Substitutions in an antibody Fv against a Methylobacterium CPCC protein

The target was a cysteine-rich CPCC domain-containing protein from Methylobacterium: MGQNRTSTEGASRKVTFLGRGLGLRSPTKLTLLVCPLCSQRNGDRMAEKGVCEWCAYEPAERDEEPFGTER

The starting binder was an antibody Fv: VH: QVQLVQSGAEVKKPGASVKVSCKGSGYTFTKQFMHWVRQAPGQRLEWIGEILPKSGKPYYNQKFKGRVTLTVDISASTAYMELSSLRSEDTAVYYCARYYSEGGTYIGLDVWGQGTLVTVSS VL: DVVMTQSPLSLPVTPGEPASISCRSSQSLVESYGSYYFNWYLQKPGQSPQLLIYGVSNRFSGVPDRFSGSGSGTDFTLKISRVEAEDVGVYYCMQGNKDPDTFGQGTKVEIK

Predicted complex (target, then binder):
Amino acid sequence: MGQNRTSTEGASRKVTFLGRGLGLRSPTKLTLLVCPLCSQRNGDRMAEKGVCEWCAYEPAERDEEPFGTER
Amino acid sequence: QVQLVQSGAEVKKPGASVKVSCKGSGYTFTKQFMHWVRQAPGQRLEWIGEILPKSGKPYYNQKFKGRVTLTVDISASTAYMELSSLRSEDTAVYYCARYYSEGGTYIGLDVWGQGTLVTVSS
Amino acid sequence: DVVMTQSPLSLPVTPGEPASISCRSSQSLVESYGSYYFNWYLQKPGQSPQLLIYGVSNRFSGVPDRFSGSGSGTDFTLKISRVEAEDVGVYYCMQGNKDPDTFGQGTKVEIK
């Protein structure tokens, strides 16, 4: 039985992008918290869109890894 | 100097489509989101959507989803907004505006095009 | 959508006197990191909107220091310490914290 995981509180898992940055992955979206290219913290709105508001980086699906993945 | 220059006024019949262009100069076109905003006569400004030129990925106000298409031509440094199935209430001035931020600092819609009047009448 | 409500909607002023415009949001605009995506724009007669104040209180390049912004949470204010004839037009608040971007109704500032 699956729970609805639309809440960002505890329902998402941390991810990185080629060993850098920080995102929260849920079944329905990626929240980009820290940009892997420019290292800036994203504002809440653009974080929910999965794009860096500062340098326009948009993570490729292939670069996404569980947090703590060895590179 | 940063400039956004839009295409000229359009007169359309209900049910038609319109495509407005917005050419950017004086900055790195691919680096900044382009926003589209409209203003019906005597009304407040209304956000239509935004597009990231680097990827061509658009984001729409749900109010317009299904009728609006945002695209870019990077080689021409030009953004486009197409609105289909026009109605009389779509009569408005349509603006493009550049979203700007610098060094981790939000600034906002710092440069606007001159506006394009789209009139929808039978 | 976040509703932005401005007061007053019409503001006749005498040149040289102060003016104050209020903007209230239907939801708090507090970010996780304390940033506000809240701006003031001026649309002079026959012109495109122009950015005046960004991030609640920062004057955009070229904006005179008689303009100042303040506020937090749901309540924001634009002040003009001494209104000049060139300041006439419609002032809009805007929030970009929540999707979609939304603008206030506008406050028309006129010389009386």
């Amino acid at each position: 039985m699956g729970q609805n995981r639309t809440s960002t509180e505890g329902a998402s898992r941390k991810v990185t992008f080629l060993g850098r940055g920080l995102g929260l992955r849920s079944p329905t979206k990626l929240t980009l918290l820290v940009c892997p290219l420019c290292s800036q913290r994203n504002g809440d709105r653009m974080a929910e869109k999965g794009v860096c508001e500062w340098c326009a980086y948009e993570p490729a699906e292939r670069d996404e890894e569980p947090f703590g993945t060895e590179r | 100097q940063v400039q956004l220059v839009q295409s000229g006024a359009e007169v359309k019949k209900p049910g038609a489509s319109v495509k407005v262009s917005c050419k950017g100069s004086g900055y790195t076109f691919t680096k900044q989101f382009m926003h589209w905003v409209r203003q019906a006569p005597g009304q407040r400004l209304e956000w239509i959507g935004e597009i990231l030129p680097k990827s061509g990925k658009p984001y729409y106000n749900q109010k317009f989803k299904g009728r609006v298409t945002l695209t870019v031509d990077i080689s021409a440094s030009t953004a486009y907004m197409e609105l289909s199935s026009l109605r009389s209430e779509d009569t408005a001035v349509y603006y493009c505006a550049r979203y700007y931020s610098e060094g981790g600092t939000y600034i906002g819609l710092d440069v606007w095009g001159q506006g394009t009047l789209v009139t929808v009448s039978s | 959508d976040v509703v932005m409500t401005q007061s007053p909607l019409s503001l006749p002023v005498t040149p040289g006197e102060p003016a104050s415009i209020s903007c209230r949001s239907s939801q708090s605009l507090v970010e996780s990191y304390g940033s506000y995506y809240f701006n003031w724009y001026l649309q002079k007669p026959g012109q495109s909107p122009q950015l005046l104040i960004y991030g609640v209180s920062n004057r955009f390049s070229g904006v005179p220091d008689r303009f100042s912004g303040s506020g937090s949470g749901t309540d924001f204010t634009l002040k003009i310490s001494r209104v000049e004839a060139e300041d006439v037009g419609v002032y809009y608040c805007m929030q970009g914290n929540k999707d979609p971007d939304t603008f206030g109704q506008g406050t028309k500032v006129e010389i009386k």

The site combined the target's helical residues Asp44, Arg45, Met46 and Lys49 with loop residues Gln40 to Gly43, Val51, Glu53, Trp54, Ala56 and Glu58. Binder residues are marked HC (heavy chain) or LC (light chain) and numbered sequentially along each chain; unmarked residues are the target's.

All structures and binding outcomes here were computed, not measured. At each step, a script made substitutions in the best design so far, the incumbent.

Step 1 changed HC Leu52 to Tyr and LC Gly96 to Glu. The leucine had rested against target Ala56, while the glycine grazed Arg45. Predicted affinity decreased. No reliable pose emerged, so crowding by the larger side chains was only a possible explanation.

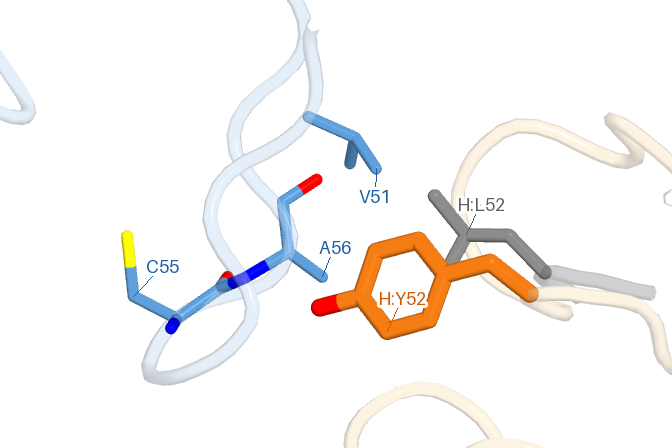
HC Leu52 to Tyr, overlaid on the incumbent's pose, with the old side chain gray, the new one orange and target Val51, Cys55 and Ala56 blue. Only one of the repeated predictions is pictured each time, with dashes for its possible hydrogen bonds; the text counts only contacts that most of the models share.

Step 2 changed HC Ser101 to Tyr and LC Glu31 to Tyr. The serine had touched target Trp54; the glutamate had hydrogen-bonded to Asp44's backbone despite their like charges. The pair was predicted to diminish binding. The pose was uncertain, but losing that bond may have outweighed any relief from repulsion.

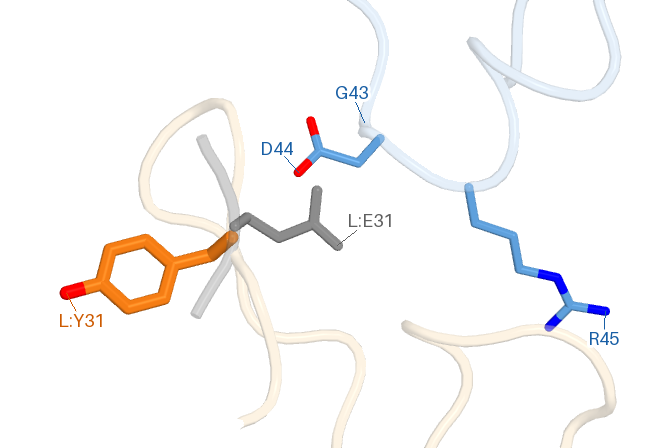
LC Glu31 to Tyr, overlaid on the incumbent's pose, near target Gly43, Asp44 and Arg45.

In step 3, HC Leu52 to Asn accompanied LC Tyr37 to Ser. The leucine had contacted target Ala56; the tyrosine had packed against Gly43 and Glu53, hydrogen-bonding to the latter. By the model, this variant was less likely to bind. It had no dependable pose, perhaps because both replacements offered less packing surface.

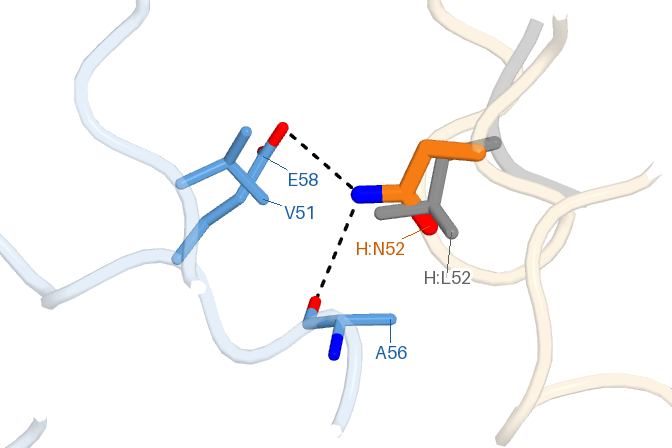
HC Leu52 to Asn, with target Val51, Ala56 and Glu58.

Step 4 combined HC Tyr59 to Pro with LC Ser32 to Arg. The tyrosine had lain against target Lys49, and the serine had hydrogen-bonded to Asp44. Predicted affinity fell, and the geometry was unresolved. Proline lacks an aromatic face and restricts the backbone, either of which could have contributed.

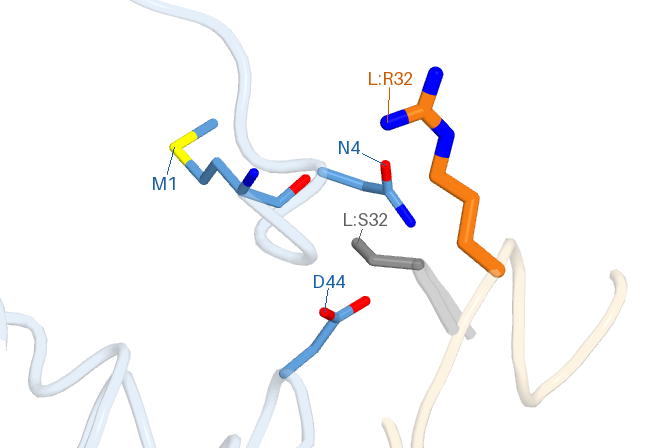
LC Ser32 to Arg, with target Met1, Asn4 and Asp44.

Step 5 changed HC Ser101 to His and LC Glu31 to Ser, replacing contacts with target Trp54 and Asp44, respectively. Binding was predicted to diminish. Without a trustworthy pose, the effects of added bulk and a missing glutamate could not be separated.

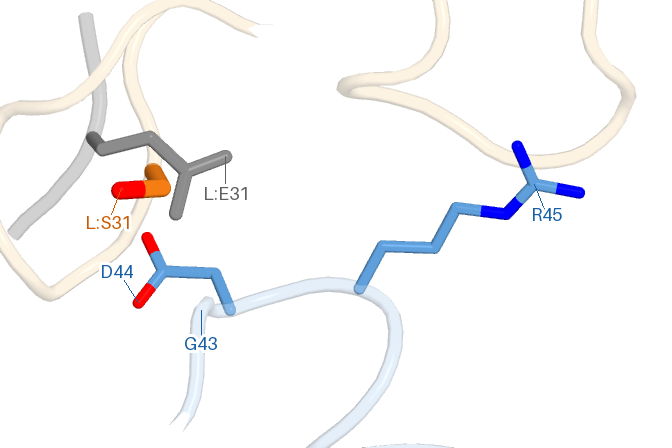
LC Glu31 to Ser, overlaid on the incumbent's pose, near target Gly43, Asp44 and Arg45.

Step 6, still from the starting design, changed HC Ser101 to Thr and LC Ser32 to Arg. These serines had met target Trp54 and Asp44, respectively. Predicted affinity increased, and the variant became the incumbent. The threonine retained the Trp54 contact, while the arginine packed against target Leu33 and formed a salt bridge with Asp44. LC Asp99 lost its bridge to Lys49. Either the new charge pairing or threonine's extra methyl group may have helped, and the result cast suspicion on the proline in step 4.

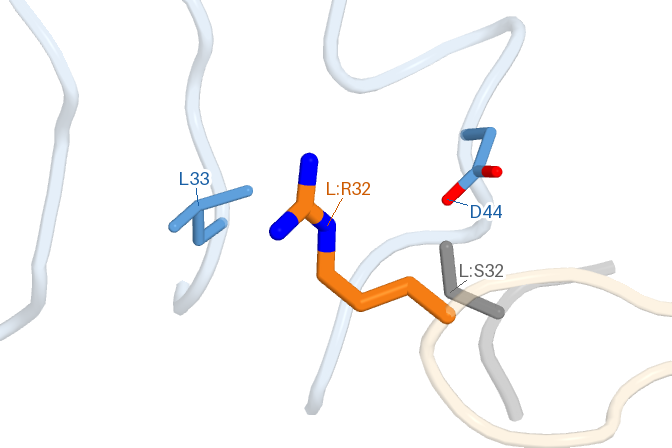
LC Ser32 to Arg, with target Leu33 and Asp44.

Step 7 changed HC Phe33 to Leu and LC Glu31 to Thr. The ring had covered target Met46 and Val51, and the glutamate had contacted Gly43 and Asp44. Predicted affinity dropped sharply. No convincing pose was found; the shorter side chains may have fallen short of their partners.

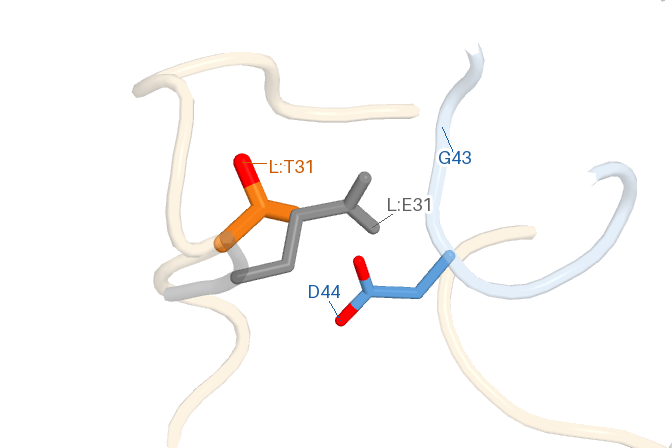
LC Glu31 to Thr, overlaid on the incumbent's pose, near target Gly43 and Asp44.

Step 8 paired HC Tyr59 to Arg with LC Asp99 to Glu, at a packing contact with target Lys49 and a salt bridge with Arg45, respectively. The model made binding far less likely and left the pose uncertain. Arginine may have repelled Lys49, or the longer acid may have fitted poorly.

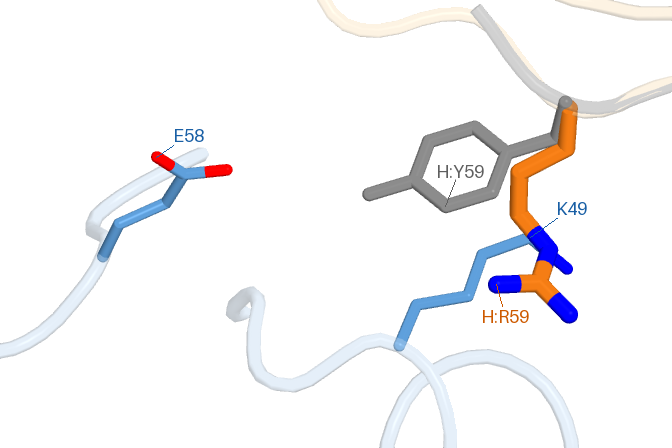
HC Tyr59 to Arg, overlaid on the incumbent's pose, near target Lys49 and Glu58.

Step 9 changed LC Glu31 to Ser and returned LC Arg32 to Ser. Both had engaged target Asp44, the former also touching Gly43 and the latter Leu33. The pair was predicted to diminish binding greatly. Its contacts could not be assigned, but shortening both neighbours plausibly loosened the loop's hold.

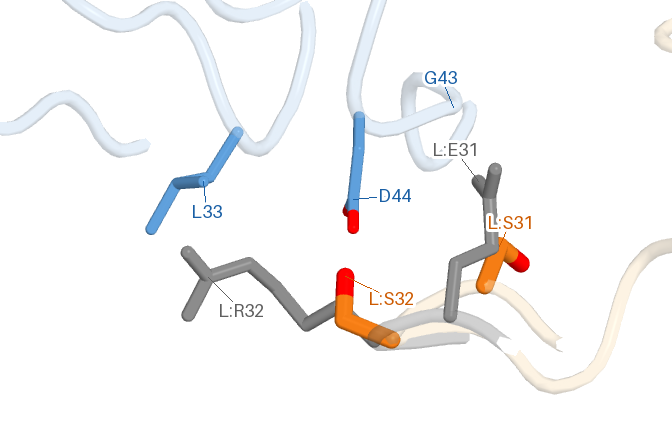
LC Arg32 to Ser and LC Glu31 to Ser, overlaid on the incumbent's pose, near target Leu33, Gly43 and Asp44.

Step 10 introduced HC Leu52 to Trp and HC Thr105 to Phe. The leucine had only brushed target Val51, Ala56 and Glu58, as the threonine had Trp54. A large decrease in predicted affinity followed, with no reliable pose. Light contact may not have meant room for a ring.

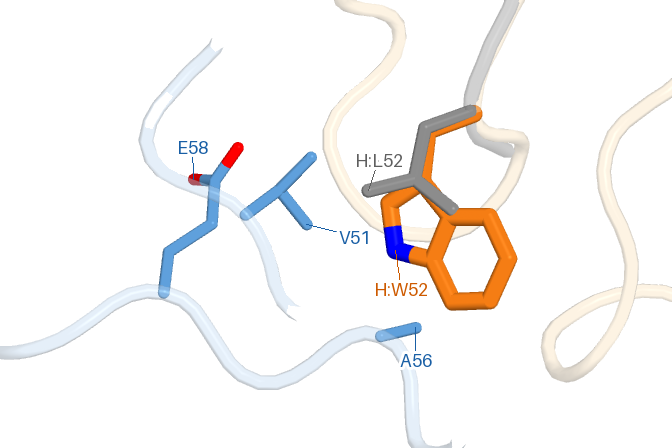
HC Leu52 to Trp, overlaid on the incumbent's pose, near target Val51, Ala56 and Glu58.

Step 11 changed HC Thr101 to Ile and LC Gly96 to Leu. The threonine had packed against target Trp54, while the glycine skimmed Arg45. The variant was much less likely to bind, by the model, and could not be placed securely. A lost hydroxyl or crowding near Arg45 might have been responsible.

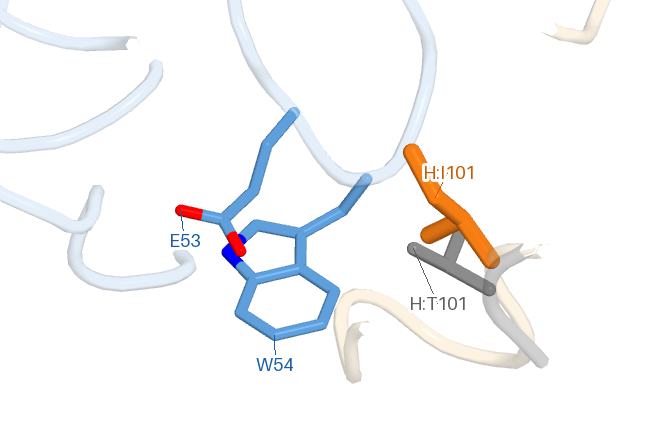
HC Thr101 to Ile, overlaid on the incumbent's pose, near target Glu53 and Trp54.

Step 12 changed HC Glu102 to Gly and LC Tyr33 to Asn. The glutamate had made no consistent target contact; the tyrosine had leaned on Arg41. The pair was predicted to boost binding, and both substitutions entered the incumbent. The asparagine kept the Arg41 packing and added a hydrogen bond to its backbone, which a compact amide may have been well placed to reach. LC Arg32 exchanged its Leu33 packing and Asp44 bridge for a backbone hydrogen bond to Arg41. LC Asp99 regained Lys49, while LC Tyr37 lost a bond to Gly43's backbone. The glycine also lacked steady contacts, but could have helped through flexibility or removal of charge.

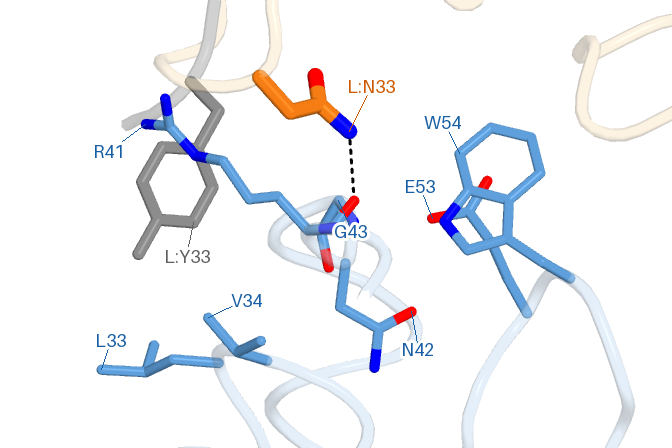
LC Tyr33 to Asn, with target residues including Arg41, Asn42 and Gly43.

Step 13 changed HC Ser55 to Asn and LC Asn33 to Gln. The old residues had hydrogen-bonded to target Glu58 and the Arg41 backbone, respectively. Predicted affinity decreased steeply. HC Asn55 kept the Glu58 bond, but LC Gln33 merely grazed Arg41, Asn42 and Gly43, suggesting that its extra methylene misplaced the amide. LC Gly96 also lost a backbone hydrogen bond to Arg45. Regained salt bridges, from LC Arg32 to Asp44 and LC Asp101 to Arg45, apparently did not compensate.

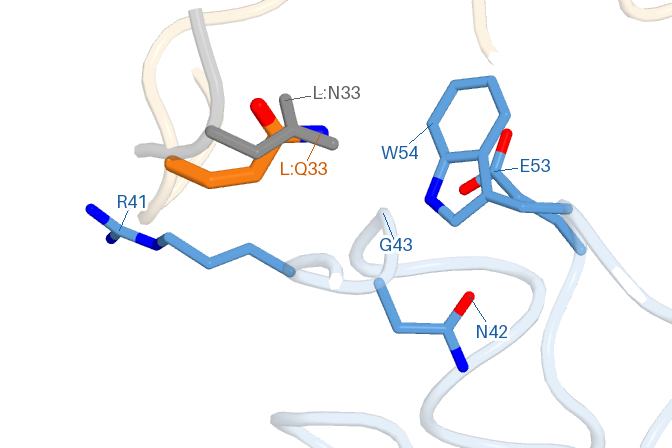
LC Asn33 to Gln, with target residues including Arg41, Asn42 and Gly43.

Step 14 paired HC Thr101 to Lys with LC Arg32 to Glu. The threonine had touched target Trp54 and hydrogen-bonded to Glu53's backbone; the arginine's backbone had bonded to Arg41. Binding became far less likely, by the model, with no clear pose. Lysine may have been too long, or glutamate repelled by Asp44.

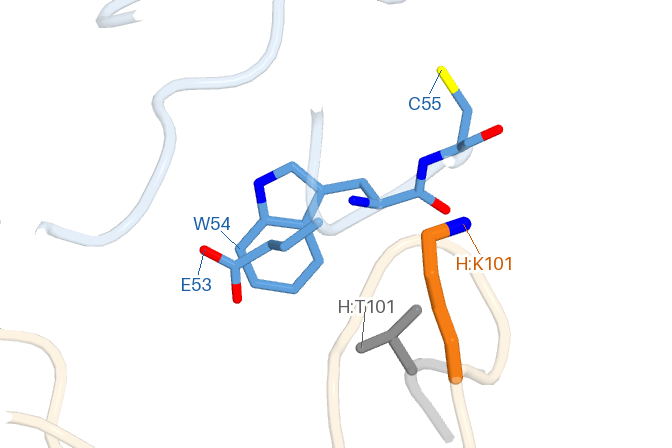
HC Thr101 to Lys, overlaid on the incumbent's pose, near target Glu53, Trp54 and Cys55.

Step 15 changed HC Thr101 to Tyr and LC Asn33 to Tyr, replacing backbone-binding partners of target Glu53 and Arg41, respectively. Predicted affinity declined. HC Tyr101 bonded to Trp54's backbone and packed along Trp54, Cys55 and Ala56, while LC Tyr33 touched Arg41 without a hydrogen bond. The pose shifted: among other changes, HC Phe33 traded Met46 for Lys49, and LC Arg32 lost its Arg41 bond. Accommodating the rings may have cost more than it gained.

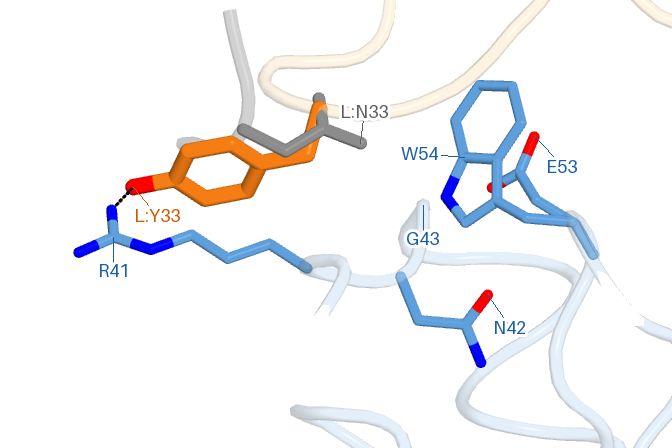
LC Asn33 to Tyr, with target residues including Arg41, Asn42 and Gly43.

Step 16 changed HC Phe33 to Leu and HC Tyr106 to Phe. The first had contacted target Met46 and Val51, the second Trp54. Binding was predicted to diminish markedly, and the pose was uncertain. The same leucine had appeared in step 7, implicating the lost ring without isolating it.

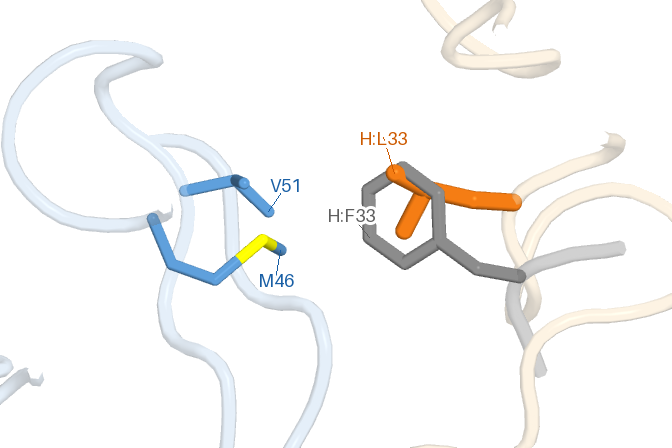
HC Phe33 to Leu, with target Met46 and Val51.

The best design overall came from step 12: VH: QVQLVQSGAEVKKPGASVKVSCKGSGYTFTKQFMHWVRQAPGQRLEWIGEILPKSGKPYYNQKFKGRVTLTVDISASTAYMELSSLRSEDTAVYYCARYYTGGGTYIGLDVWGQGTLVTVSS VL: DVVMTQSPLSLPVTPGEPASISCRSSQSLVERNGSYYFNWYLQKPGQSPQLLIYGVSNRFSGVPDRFSGSGSGTDFTLKISRVEAEDVGVYYCMQGNKDPDTFGQGTKVEIK

It carried HC Ser101 to Thr, HC Glu102 to Gly, LC Ser32 to Arg and LC Tyr33 to Asn. By the model, it was far more likely to bind than the starting design, although confidence in its interface was only moderate.

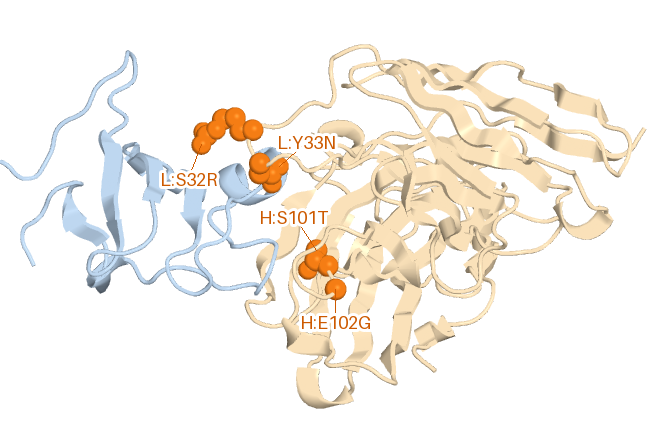
The final complex, with the target pale blue, the binder pale orange and side chains that differ from the start as orange spheres.

Because substitutions came in pairs, preferences at individual positions remained inferences. The predictions favored acids at HC 50 and LC 99 facing target Arg45 and Lys49, with aromatic packing from HC Phe33 on Met46 and Val51, HC Tyr59 on Lys49, HC Tyr106 on Trp54 and LC Tyr37 on Gly43 and Glu53. They also favored polar side chains sized to reach the target's backbone: HC Thr101 at Glu53, LC Asn33 at Arg41 and LC Glu31 at Asp44. LC Arg32, HC Gly102 and HC Ser55, which bonded to Glu58, completed the preferred combination. The changes to avoid, by these predictions, were added bulk at HC Leu52, HC Thr101 or LC Gly96, a longer amide at LC 33, an acid at LC 32, and removal of LC Glu31 or the packing rings.